The target is the alpha subunit of glycyl-tRNA synthetase from Gammaproteobacteria.

Target sequence: MALTDNPEVNALIDRLCAEGCTVVQEYILALESGTEHPAYAHLDTAGRRLLLAELRAIMAVYESQG

Starting nanobody, numbered sequentially along the chain: QVQLVESGGGSVQAGGSLRLSCVASGDTSKLFFMGWFRQAPGKEREGVAALFLIRGSPYYADSVKGRFTVSLDNAKNTVYLQMNSLKPEDTALYYCAADKLFEGGALDPEKYDYWGQGTQVTVSA

Backbone model:
């Protein structure tokens, strides 16, 4: 999967994936609900949309391999 | 089942370089992490470097950052560990490992399901 254009989003994705599927799913749910979180508080709307799209794509791969 | 075979270990003087290889075979299409771990005599096994295979993202222990590089040759199902600027404290039995569960802890040996037999690296002063 290609990296995004946003280095800060890429770094956050990598940190979250190192923590595993449960953590990644928790962030997806927070982003979908509009919940503020310190880990992405500095991202604008475009950055958060990009983060959510990428985390969803990762979880889709995980679930299809399951 | 996944089989992992390490090679490339040996003896070098401090400041030298080695490149370890780990060839994966069997059912390798469902791996999330592949990584390198090491165990020195009298110490616990510790994570050295790992790759998250979906993104190709590397992770390194602080003690090896800037000196070691982990990489993948997907065509050969081979993960490499390039070790530069070696120090006597890098002396250890180095293991390749693989994870199918995506449960976290990229450098946590308890999260890895498959292990190689290990290859010895010895760095003399």
């Amino acid at each position: 999967m290609a990296l995004t254009d946003n280095p800060e989003v890429n770094a956050l994705i990598d940190r979250l994936c190192a923590e595993g599927c449960t953590v990644v799913q928790e962030y997806i749910l927070a982003l979908e609900s509009g919940t503020e979180h310190p880990a992405y508080a500095h991202l604008d709307t475009a950055g958060r949309r990009l983060l959510l799209a990428e985390l969803r794509a990762i979880m889709a791969v995980y679930e299809s391999q399951g | 089942q996944v089989q992992l075979v390490e090679s490339g270990g040996g003896s070098v003087q401090a400041g030298g370089s080695l490149r370890l290889s780990c060839v994966a075979s069997g059912d390798t299409s469902k791996l999330f992490f592949m990584g390198w771990f090491r165990q020195a005599p009298g110490k616990e096994r510790e994570g050295v470097a790992a790759l998250f295979l979906i993104r190709g993202s590397p992770y390194y222990a602080d003690s090896v950052k800037g000196r070691f590089t982990v990489s993948l040759d997907n065509a050969k199902n081979t993960v490499y560990l390039q070790m530069n600027s070696l120090k006597p404290e890098d002396t250890a039995l180095y293991y390749c490992a693989a994870d199918k569960l995506f449960e976290g802890g990229a450098l946590d040996p308890e999260k890895y399901d498959y292990w190689g037999q290990g290859t010895q690296v010895t760095v003399s002063a």

All structures and effects of sequence changes described here are computed predictions, not measurements.

## Positions 33, 103 and 105

What happens when the binder takes F33E, E103H and G105M together? F33 grazes target C17 and A18, E103 brushes target E19 and G20, and G105 makes a backbone hydrogen bond with target A18.

Predicted binding is sharply reduced, and no reliable pose emerges. Methionine may crowd the close backbone approach at 105, but any of the swaps could be responsible.

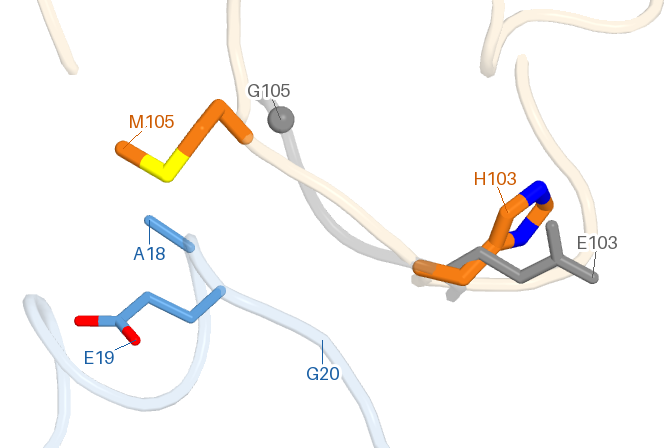
G105M and E103H overlaid on the parent's pose near target A18, E19 and G20, with old side chains gray, new ones orange and target residues blue. Throughout, dashed lines are the polar contacts of just the one model drawn; a bond that most other predictions lack is treated as absent in the text.

## Leucines in CDR1

Can leucine stand in for phenylalanine, in F32L and F33L? Binder F32 rests against target Y62, while F33 skims target C17 and A18.

The candidate underperforms badly in silico and has no dependable placement. Leucine keeps the hydrophobicity, so ring size or shape probably matters at one or both positions.

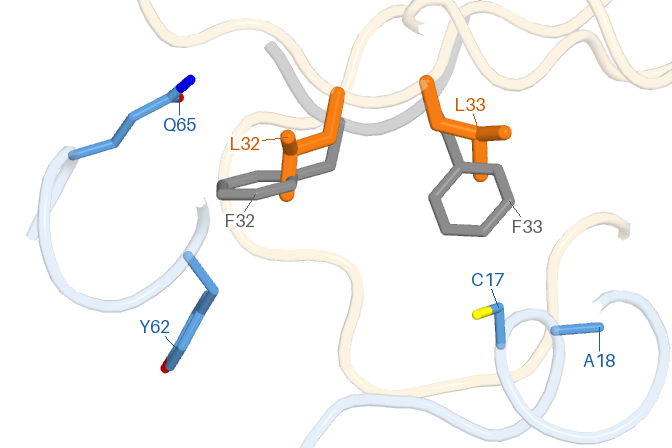
F32L and F33L overlaid on the parent's pose near target C17, A18, Y62 and Q65.

## Positions 31 and 102

How about L31N with F102L? Binder L31 just reaches target Q65. F102, in CDR3, nestles among target C17, G20, C21, I58 and Y62, and its backbone hydrogen-bonds to that of C21.

The pair is predicted to destabilize the complex greatly, leaving the pose uncertain. F102L is the likelier cause, since leucine would fill less of that largely nonpolar pocket.

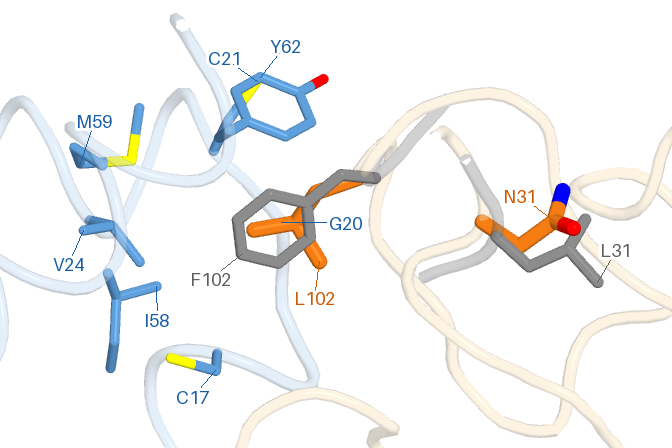
F102L and L31N, with target C17, G20, C21, I58 and Y62.

## Tryptophan at 32

What does F32W do alone, enlarging the binder ring that lies against target Y62?

Predicted binding is improved, and this candidate becomes the parent. W32 spreads over target I58, V61, Y62 and Q65 and hydrogen-bonds to Q65. Binder I54 and R55 lose touch with target I58, but the broad indole and its NH donor apparently more than compensate.

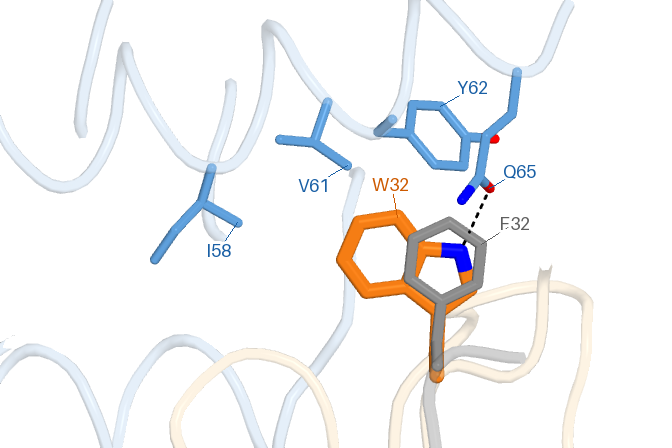
F32W beside target I58, V61, Y62 and Q65.

## Lysines and a threonine in CDR3

Does the interface accept F102K, G104K and A106T? Binder F102 fills its pocket, G104 skims target A18, E19 and G20, and A106 grazes target A18.

These swaps are predicted to impair binding severely, so the parent stays. K102 holds only a backbone hydrogen bond to target G20, K104 makes glancing contact, and T106 leans on target A18. Binder W32 also shifts, losing target V61 and its bond to Q65. A charged chain probably suits the pocket poorly.

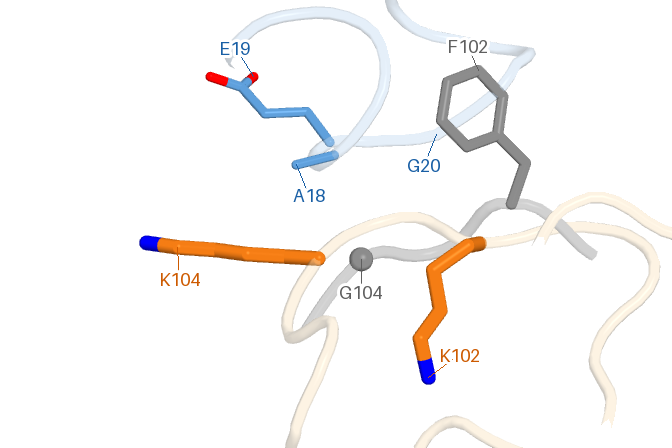
F102K and G104K near target A18, E19 and G20, with the parent overlaid on the new pose.

## Tyrosine at 33

Binder F33 lies at the edge of target C17 and A18. What follows from adding a hydroxyl with F33Y?

The candidate underperforms in silico and is set aside. Y33 does hydrogen-bond to the backbone of target C17, so the contacts do not explain the decline.

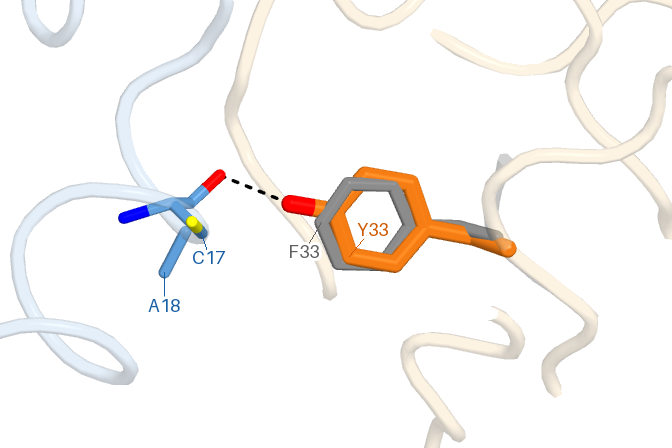
F33Y beside target C17 and A18.

## Positions 59 and 104

What should we expect from Y59F with G104L? Binder Y59, in CDR2, lies against target D14 and A18 and hydrogen-bonds to the D14 backbone. G104 passes lightly over target A18, E19 and G20.

Predicted binding is greatly reduced, with no trustworthy pose. Phenylalanine lacks the bonding hydroxyl, and leucine adds bulk where there was no side chain. Either could account for the loss.

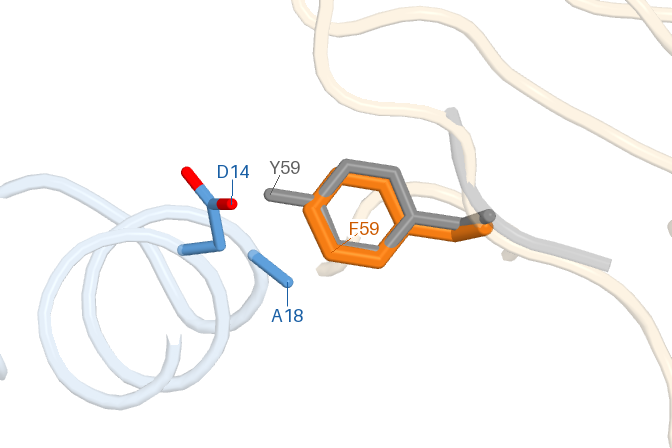
Y59F beside target D14 and A18.

## Asparagine at 55

Binder R55 touches target I13 and forms a salt bridge with target D14. Can a neutral polar residue do that job, as in R55N?

This swap alone is predicted to destabilize the complex severely, and the binder finds no settled position. Asparagine is short and uncharged, which suggests that arginine's reach, charge or both are needed.

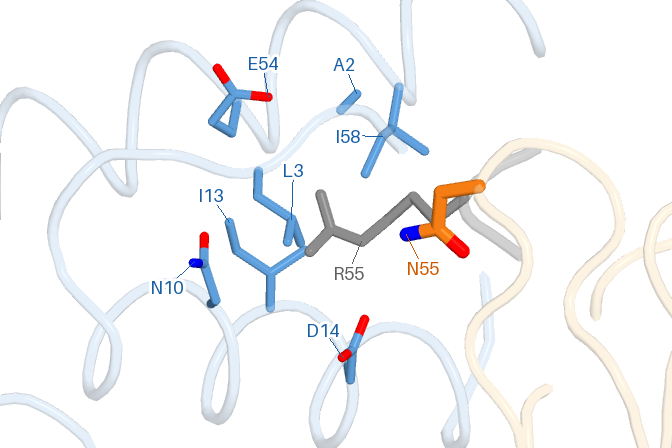
R55N overlaid on the parent's pose near target I13 and D14.

## Proline at 104

Binder G104 makes only slight contact with target A18, E19 and G20. What does G104P do to this loop?

It is predicted to impair binding heavily, and no convincing pose remains. Proline restricts the backbone and removes its NH, perhaps distorting the stretch that presents binder F102 and G105.

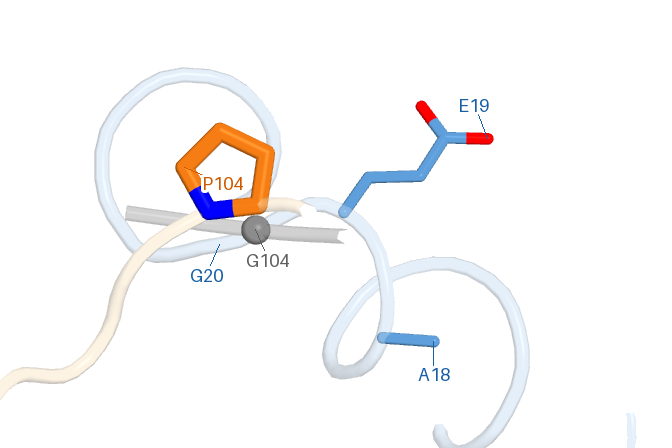
G104P near target A18, E19 and G20.

## Positions 100 and 106

What comes of pairing K100R with A106T? Binder K100 has no consistent contact with the target, and A106 grazes target A18.

The candidate outperforms the parent in silico and replaces it. T106 now rests against target A18, while R100 still makes no lasting contact. Threonine's extra bulk may fill a gap, though an indirect effect of arginine cannot be excluded.

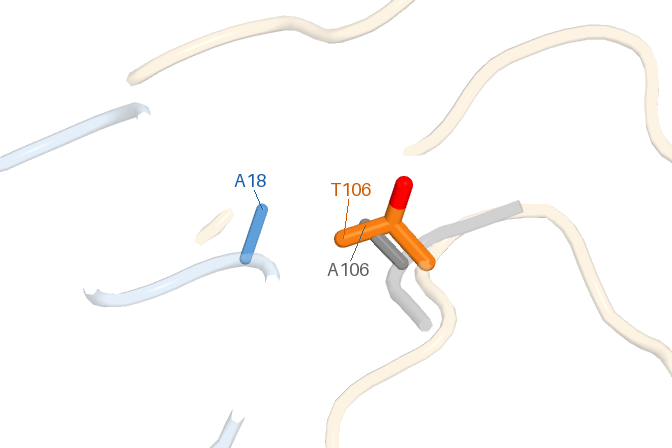
A106T beside target A18.

## Histidine at 102

Can another ring serve in the pocket between target C17, G20, C21, I58 and Y62, if the binder takes F102H?

Predicted binding is drastically reduced. H102 touches target G20 and hydrogen-bonds to the A18 backbone, but gives up the rest of the pocket and the bond to C21. Binder W32 loses target V61 and its bond to Q65. A smaller, more polar ring seems unable to anchor the loop.

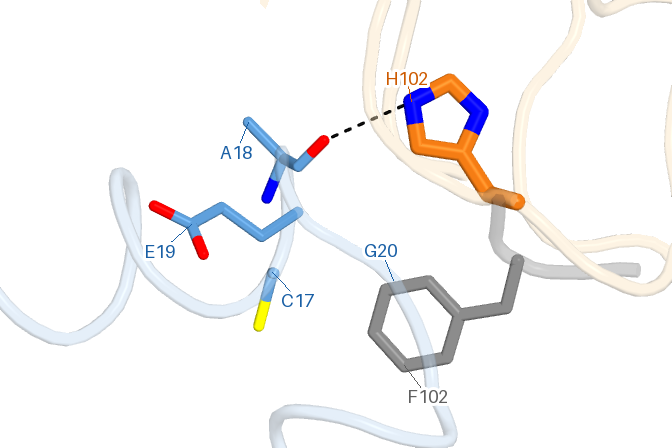
F102H near target C17, A18, E19 and G20, with the parent overlaid on the new pose.

## Positions 33, 99 and 101

How does F33Y fare alongside D99S and L101R? Binder F33 brushes target C17 and A18, D99 has no regular target contact, and L101 skims target C21 and Y62.

Together they are predicted to stabilize the complex, and all three carry forward. Y33 again bonds to the target C17 backbone, neither S99 nor R101 steadily engages the target, and binder W32 loses target I58.

F33Y alone was unfavorable in an earlier parent, so context appears to matter. The other swaps may reshape CDR3, or their added positive charge may suit this acidic target.

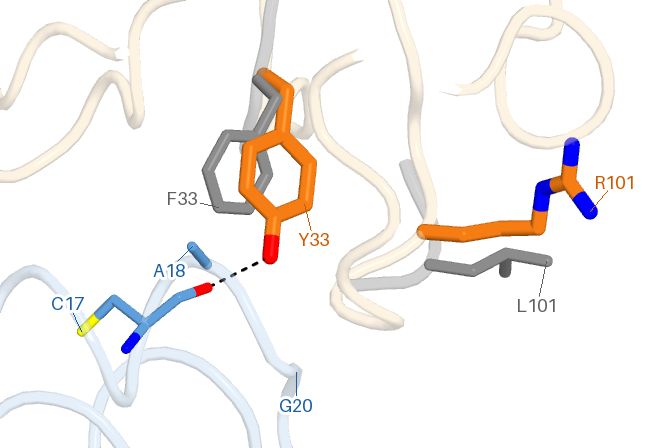
F33Y and L101R, with target C17, A18 and G20.

## Positions 30, 32 and 101

Where do K30R, W32F and R101G take the design? Binder K30 lies against target Q65, W32 covers target V61, Y62 and Q65 and bonds to Q65, and R101 has no stable partner.

Predicted binding is reduced, and the parent is kept. R30 only grazes target Q65 and G66. F32 retains Y62 and Q65 but loses V61 and the hydrogen bond, while binder F52 and I54 gain contact with target I58. This fits the earlier preference for tryptophan, although the other swaps may contribute.

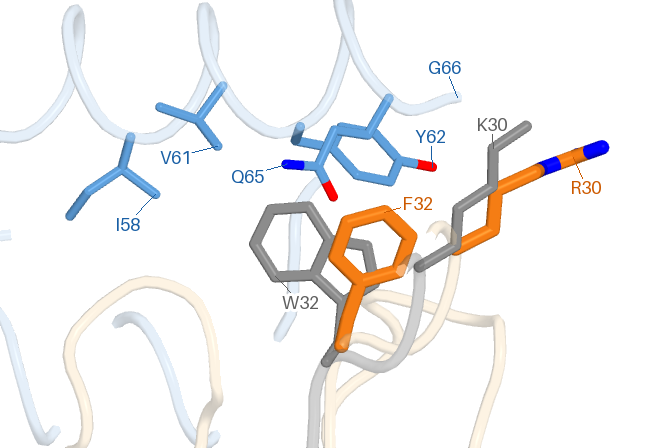
W32F and K30R near target V61, Y62, Q65 and G66.

## Positions 29, 33 and 52

What about S29H, Y33G and F52Q? Binder S29 just reaches target Q65, Y33 bonds to the target C17 backbone, and F52 presses against C17.

The candidate underperforms by a wide margin in silico, with its placement unresolved. Removing both rings plausibly strips the cover from target C17.

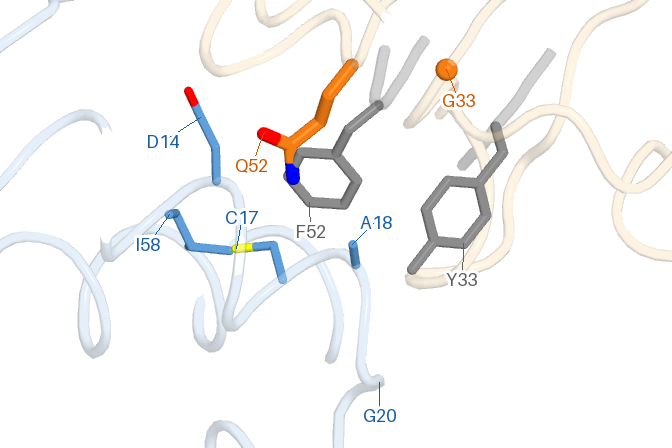
F52Q and Y33G near target D14, C17 and A18.

## Positions 55, 103 and 104

How does the binder respond to R55L, E103Q and G104M? R55 meets target I13 and pairs with D14, while E103 and G104 skim the target around E19 and G20.

A large destabilization of the complex is predicted, without a credible pose. Leucine cannot form the salt bridge, and methionine may crowd the loop. Changes at 55 and 104 have each been costly alone, so both are suspects.

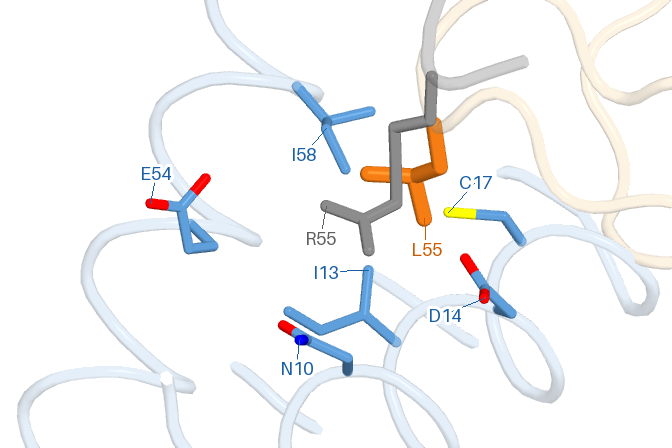
R55L overlaid on the parent's pose near target I13, D14 and C17.

## Positions 52, 59 and 102

What results from F52Y, Y59V and F102W? Binder F52 touches target C17, Y59 lies against target D14 and A18 and bonds to D14, and F102 occupies the pocket.

The combination is predicted to impair binding greatly. Y52 keeps target C17, and W102 reaches further, to target V24 and M59, but V59 on the binder loses its hold. Binder W32, Y33 and G105 also lose their hydrogen bonds to the target. The larger ring may displace its neighbors, or losing Y59 may be the main cost.

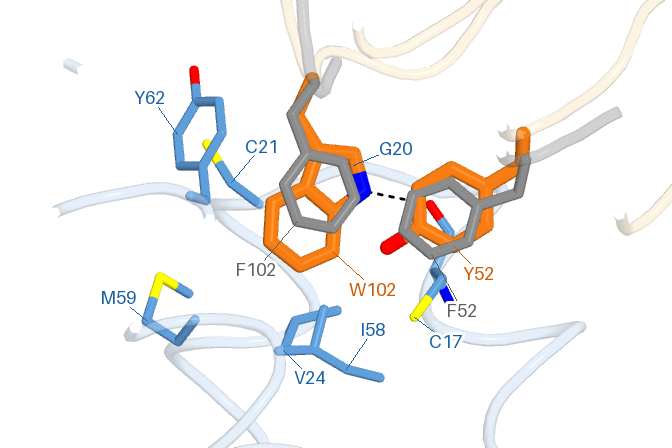
F102W and F52Y, with target C17, C21, V24, I58, M59 and Y62.

## What this target wants

The best design carries F32W, F33Y, D99S, K100R, L101R and A106T. It far outperforms the start in silico, with a confidently predicted interface.

Final sequence: QVQLVESGGGSVQAGGSLRLSCVASGDTSKLWYMGWFRQAPGKEREGVAALFLIRGSPYYADSVKGRFTVSLDNAKNTVYLQMNSLKPEDTALYYCAASRRFEGGTLDPEKYDYWGQGTQVTVSA

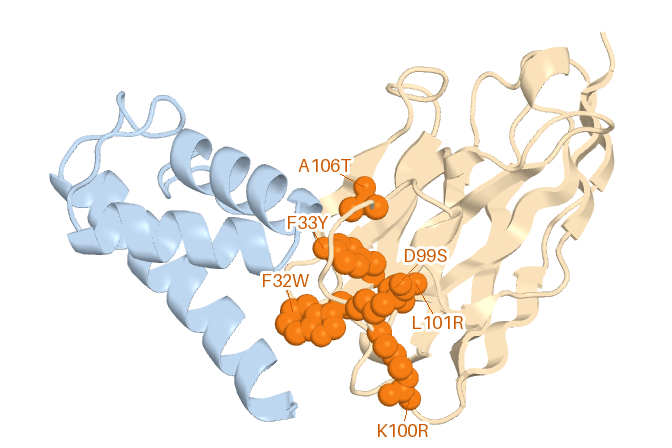
The final complex, with the target pale blue, the binder pale orange and side chains that differ from the start as orange spheres.

The predictions favor phenylalanine at binder 102, in the pocket lined by target C17, G20, C21, I58 and Y62, and tryptophan at 32, over target V61, Y62 and Q65. They also favor arginine at 55, paired with target D14, which binder S57 and Y59 hydrogen-bond as well.

Around target C17 and A18, the preferred binder has aromatics at 33 and 52, glycines at 104 and 105, and threonine at 106, though most of this evidence comes from combined swaps. Tyrosine at 33 is favored only in company with S99, R100, R101 and T106.

The predictions argue against small or polar replacements at 102, loss of the arginine at 55, and proline or bulk at 104, however slight that glycine's contacts look.